Designing a nanobody against riboflavin kinase

The surface this nanobody covers on riboflavin kinase from Methanobacteriales is a helical stretch rich in phenylalanines, together with neighboring loops that offer charged side chains and exposed backbone. All the structures and outcomes described here are computed predictions, and none has been checked by experiment.

The target sequence is: MRLNGEVTTGLGKAAFFLSQDFYVENFIANCGFKPFPGTLNVIVDDKYLKEINEVKDNCENIIEPDEGFGAVKYIKAVLNDEINGAIVFPAKTQHTENYLEFIAEAKLRDELNLEDGDTVTIEF

The starting nanobody is: QLQLVESGGGLVQAGGSMRLSCAASGSISKYAVGWHRQAPGKQRELVAAINSHGTLYDDSVKGRFTISRDNTKNTVYLQMNSLKVEDTAVYYCARLLGYDLTAAYWGQGTQVTVSS

Modelled complex:
Amino acid sequence: MRLNGEVTTGLGKAAFFLSQDFYVENFIANCGFKPFPGTLNVIVDDKYLKEINEVKDNCENIIEPDEGFGAVKYIKAVLNDEINGAIVFPAKTQHTENYLEFIAEAKLRDELNLEDGDTVTIEF
Amino acid sequence: QLQLVESGGGLVQAGGSMRLSCAASGSISKYAVGWHRQAPGKQRELVAAINSHGTLYDDSVKGRFTISRDNTKNTVYLQMNSLKVEDTAVYYCARLLGYDLTAAYWGQGTQVTVSS
């Protein structure tokens, strides 16, 4: 699946949760990179929601819950045809359904010189 | 099952200080723990959180409140300085479950009342 979306500012909480050893170790083991403690947040058009929800519902890539750490579904993906990373789907979110969170080893705003409103492409 | 019990609330004058304690029934060293508050007529909101690597603060309390923990006592603290009347609320601690801000194992809460 290939989609376009606009970079946006999130709630600012991803760094806190992604810094925890449980998630870091699981992303290294399952995705092959140590995530930068933060997400690139992307708003996508509602036309993608049906397919995104089908991919999420059928997703077998799960960091399983353990000792009270919540599950996270993830899908390996490529940003702007150049950056390997993953889309993450936490079990619950305060964001709308058209809100995607992308993680990678690098700080993507700096690596790609991105600002809010910039268009990015995600392929997964 | 993890149990969290809040204490340390009470009446304080504006500009004053107060420290809340959240005692856990077991080890909290691997967990994220949050302090939340619920003011009258408002929804419960996250105020501060701590895990093994750092802290997070709501903008309304940043610079005034400090979250800390003592893993040997299985206790999380909220030091509240420069208290304002709008800080009046029931304060709850809870375990934060992963990435999505879901909170669980709520205690009964401790009332903080800031008088002018």

Residues are numbered sequentially along each chain, not by an antibody scheme. At the start, the binder's CDR1 loop lies against target E67, CDR2 against target F16 and its neighbors, and CDR3 across target F17, G68 and P90. Every mutation is in the binder, and each candidate is built from the running best and compared with it.

1. Does the binder bind the target better with K30R and G54A? Yes, it is predicted to. In CDR1, K30 forms a salt bridge with target E67, while arginine's broader charged tip reaches both E67 and E25. In CDR2, position 54 only grazes the target before and after. The added salt bridge is a plausible cause, though the mutations are not tested separately. Both are carried forward.

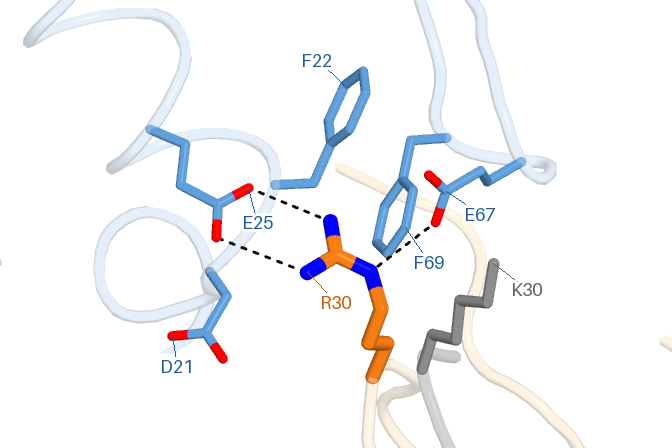
K30R near target E25, E67 and F69, with the old side chain in gray, the new one in orange and target residues in blue. In every panel, a dashed line is a polar contact in that particular model; the description keeps to bonds found in a majority of the models.

2. What does R30H do to affinity? Predicted affinity decreases. The arginine's salt bridges with target E25 and E67 give way to a faint touch on F69. Histidine is shorter and mostly uncharged, which probably makes it a poor partner for this acidic patch. R30 stays.

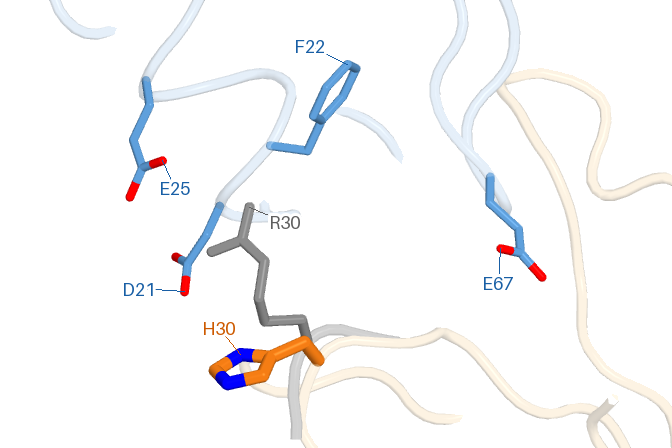
R30H beside target D21, F22, E25 and E67.

3. After H53G and D100T, how well does the binder bind? Less well than before, by prediction. In CDR2, H53 rests against target S19 and hydrogen-bonds to D21, whereas glycine has no side chain to do so. In CDR3, D100 leans on target K92, which threonine merely brushes. Either loss could matter, and neither mutation is kept.

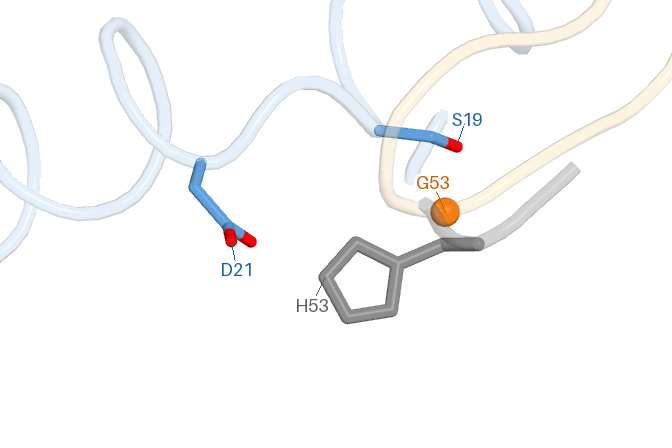
H53G with target S19 and D21.

4. Do R95S and L97I improve binding? No, predicted binding is about the same. In CDR3, serine gives up R95's hydrogen bond to the backbone of target E67 and its contact with G68. Isoleucine, however, settles against target G68 and F69, where leucine made little contact. The loss and gain may cancel, or both may be minor. The running best is unchanged.

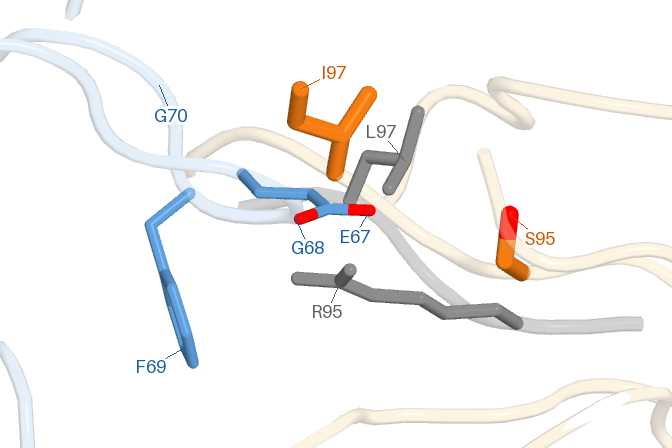
R95S and L97I along the target loop from E67 to G70.

5. How do R30G and T102N affect affinity? Predicted affinity falls sharply, and the candidate has no reliable placement on the target. Glycine removes the side chain that pairs with target E25 and E67, while T102 in CDR3 only skims target K92. Given the R30H result, the lost arginine is the likelier culprit, but T102N may contribute. Both are dropped.

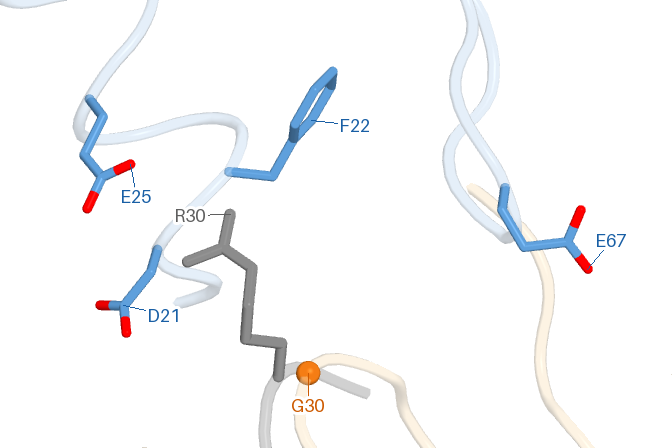
R30G near target D21, F22, E25 and E67.

6. With N51R, how well does the binder bind? It is expected to bind far less well. N51 in CDR2 nestles against target F16 and Q20, hydrogen-bonding to S19 and the backbone of F16. No dependable binding arrangement emerges with arginine, which is probably too long for a spot that suits a compact polar group. N51 stays.

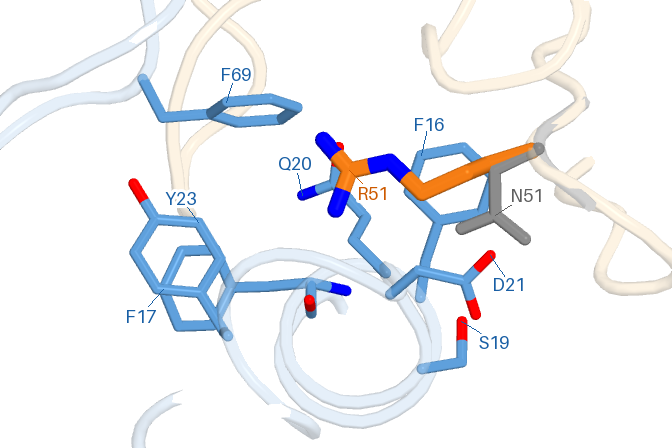
N51R laid onto the earlier design's pose, among target F16, S19 and Q20.

7. Is binding better with Y99F and D100W? No, it is predicted to be worse. In CDR3, phenylalanine keeps tyrosine's contacts with target F17, V72 and P90 and adds L18 and Y23. Tryptophan touches target K92, as aspartate does, and adds F17 and P90. Elsewhere, binder R95 loses its hydrogen bond, and R30 trades target E25 and E67 for D66. These contacts do not clearly explain the decline, and both mutations are set aside.

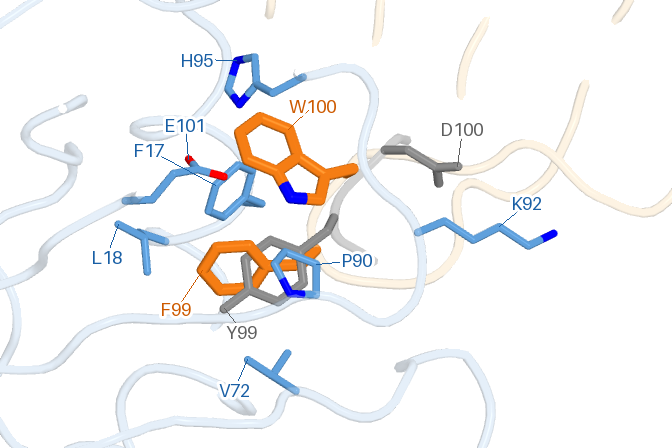
Y99F and D100W with target F17, L18, V72, P90 and K92.

8. What is the effect of L56P on affinity? Computed affinity drops steeply. L56 in CDR2 lies against the ring of target F16, and with proline the binder finds no convincing position. Proline shortens the hydrophobic reach and restricts the backbone, so it may disturb both the contact and the local fold. L56 is retained.

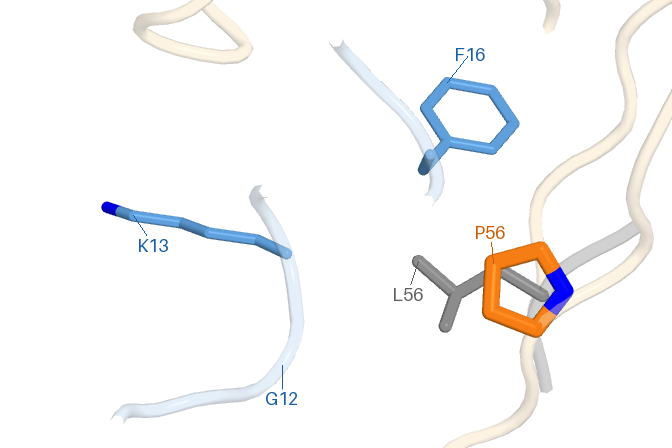
L56P beside target G12, K13 and F16.

9. After Y99L, how well does the binder bind? Far better than before, according to the prediction. Leucine keeps tyrosine's contacts with target F17, V72 and P90 and adds L18, Y23 and F27. Nearby, the backbone of binder L97 gains hydrogen bonds to target Y23 and G70, and binder L96 meets target F17. A smaller, branched, nonpolar side chain seems to fit this hydrophobic pocket better, letting CDR3 settle around it. This candidate becomes the running best.

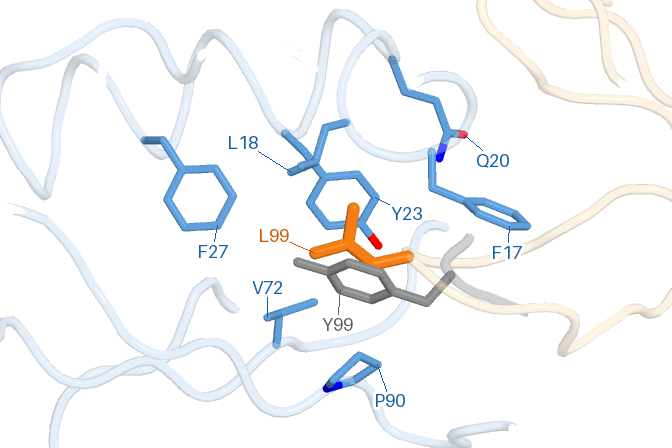
Y99L among target F17, L18, Y23, F27, V72 and P90.

10. Does A104E strengthen binding? No, modelled binding is about the same. A104 in CDR3 has no lasting contact with the target, and glutamate only just reaches target G68. Binder R30 switches from target E25 and E67 to D66, and binder R95 loses its hydrogen bond, so these shifts need not be costly. The mutation is not kept.

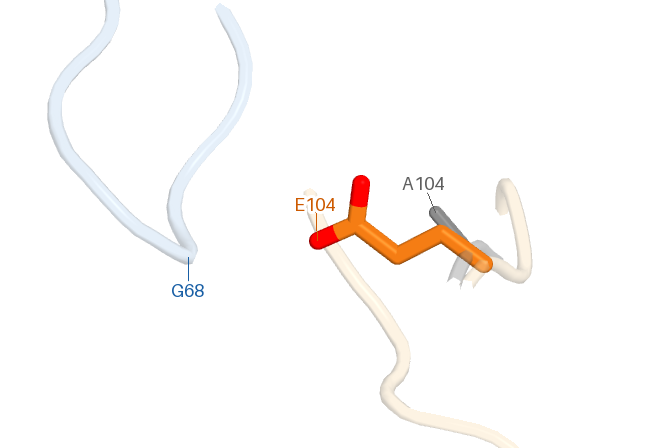
A104E near target G68.

11. What happens to affinity with Y31F and G98A? Predicted affinity decreases greatly, leaving no trustworthy complex to inspect. In the running best, binder Y31 rests on target F69, and the backbone of binder G98 hydrogen-bonds to target Q20. Removing tyrosine's hydroxyl may matter, or alanine may hinder a CDR3 shape that glycine allows. The two effects cannot be separated, and both mutations are discarded.

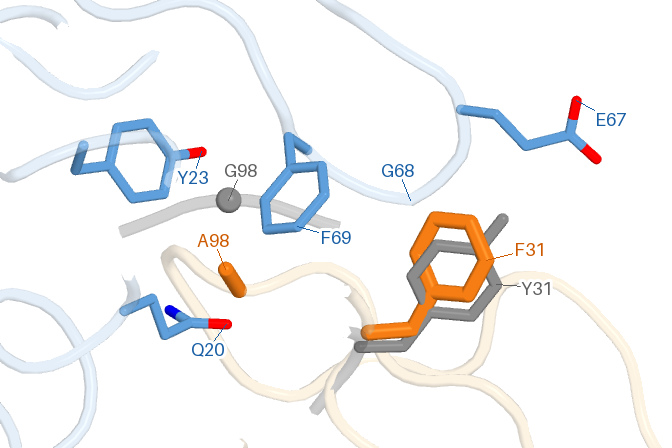
Y31F and G98A with target Q20, Y23 and F69.

12. How well does the binder bind after S52N and H53N? The prediction is much weaker binding. Local contacts do not explain it: N52 gains a hydrogen bond to target D21, which serine hardly reaches, and N53 keeps histidine's bond to D21 while adding one to the backbone of target S19. The cost may lie in losing histidine's packing, binder R30's bridge to target E25, or binder L97's bonds to target Y23 and G70. The running best stands.

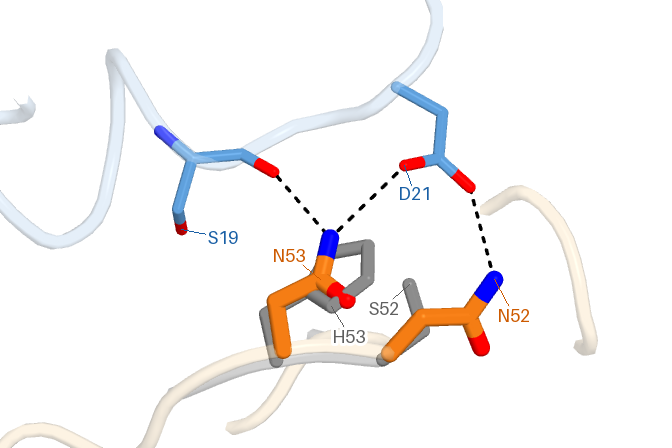
S52N and H53N beside target S19 and D21.

13. Does the binder hold the target better with R95E? No, it is predicted to bind far worse. Arginine hydrogen-bonds to the backbone of target E67 and lies against G68, while glutamate bonds to the G68 backbone instead. Since serine is tolerated here alongside L97I, the likely problem is placing a negative charge beside an acidic target loop. R95 stays.

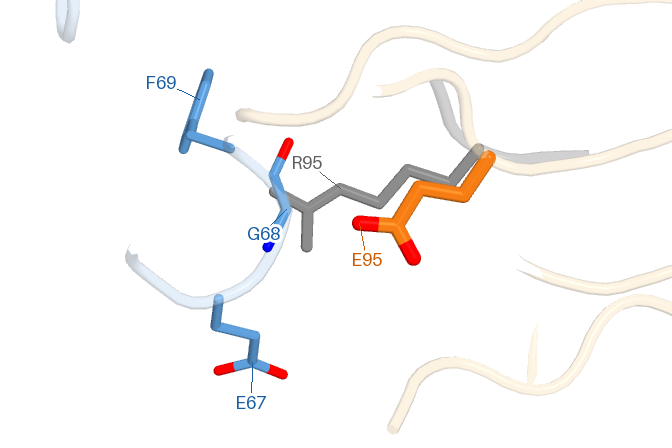
R95E next to target E67, G68 and F69.

14. How does affinity respond to Y31F and D100T? Computed affinity falls a long way, and the binder cannot be placed with confidence. Beforehand, binder Y31 touches target F69, while D100 sits against target P90 and K92 and hydrogen-bonds to the backbone of A91 and K92. Threonine may be unable to reproduce those bonds, but Y31F also appears in candidate 11 and could share the blame. Neither is kept.

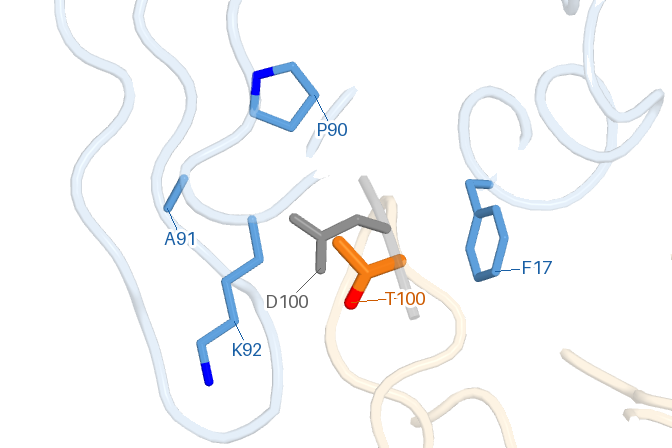
D100T with target F17, P90, A91 and K92.

15. After L99Y and D100T, how well does the binder bind? It is expected to bind far less well. Restoring tyrosine loses leucine's contacts with target Y23, F27 and V72. Threonine still touches target K92 but lacks aspartate's backbone bonds and its contact with P90. Candidate 9 suggests that losing leucine accounts for much of the drop, with D100T possibly adding to it. Both are dropped.

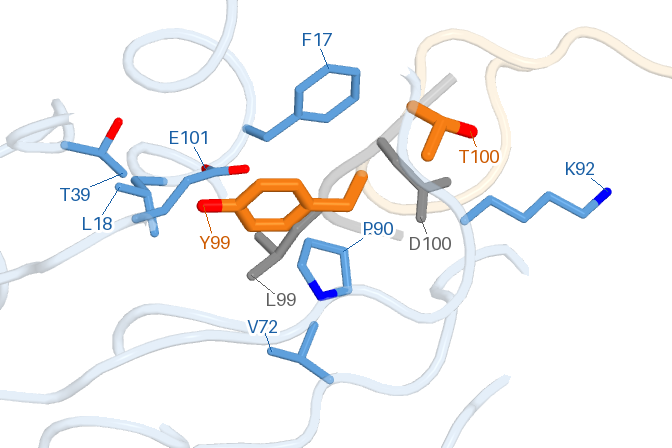
L99Y and D100T among target F17, L18, V72, P90 and K92.

16. Is binding improved by G98N? No, predicted binding is far worse. The backbone of G98 hydrogen-bonds to target Q20, and with asparagine no credible complex forms. The result echoes the candidate containing G98A and suggests that this part of CDR3 needs glycine's small size or backbone freedom. G98 stays.

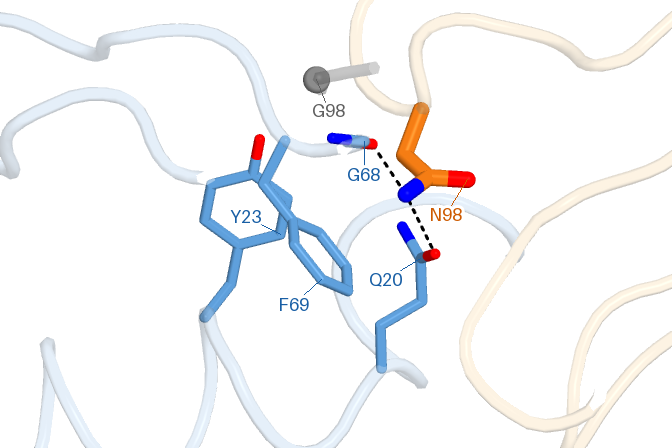
G98N near target Q20, Y23, G68 and F69.

The overall best is candidate 9, which carries K30R, G54A and Y99L. It is predicted to bind far better than the starting nanobody, although confidence in its modelled interface is only moderate.

Its sequence is: QLQLVESGGGLVQAGGSMRLSCAASGSISRYAVGWHRQAPGKQRELVAAINSHATLYDDSVKGRFTISRDNTKNTVYLQMNSLKVEDTAVYYCARLLGLDLTAAYWGQGTQVTVSS

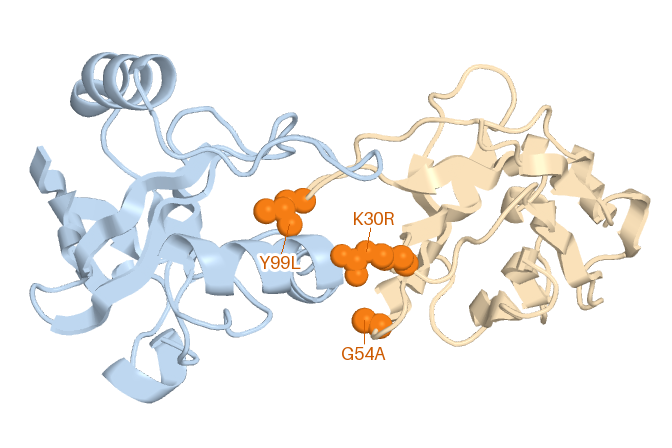
The whole final complex, with the target in pale blue, the binder in pale orange and the side chains that differ from the start as orange spheres.

So what does this target want from a binder? Most clearly, the predictions favor leucine over tyrosine at binder position 99, in the pocket lined by target F17, L18, Y23, F27, V72 and P90. On either side, they favor glycine at 98 and probably aspartate at 100, which bonds to target backbone but is never changed alone.

Around target F16 and S19, the predictions favor a compact polar asparagine at binder position 51 and a hydrophobic leucine at 56, with less direct support for histidine at 53. Facing the acidic patch of target E25 and E67, they favor a long, positively charged arginine at binder position 30.

The binder changes they argue against are a negative charge at 95, a bulky arginine at 51, proline at 56 and an added side chain at 98. Extra packing or hydrogen bonds at a mutated site are no guarantee of better predicted binding, so each mutation needs judging across the whole interface.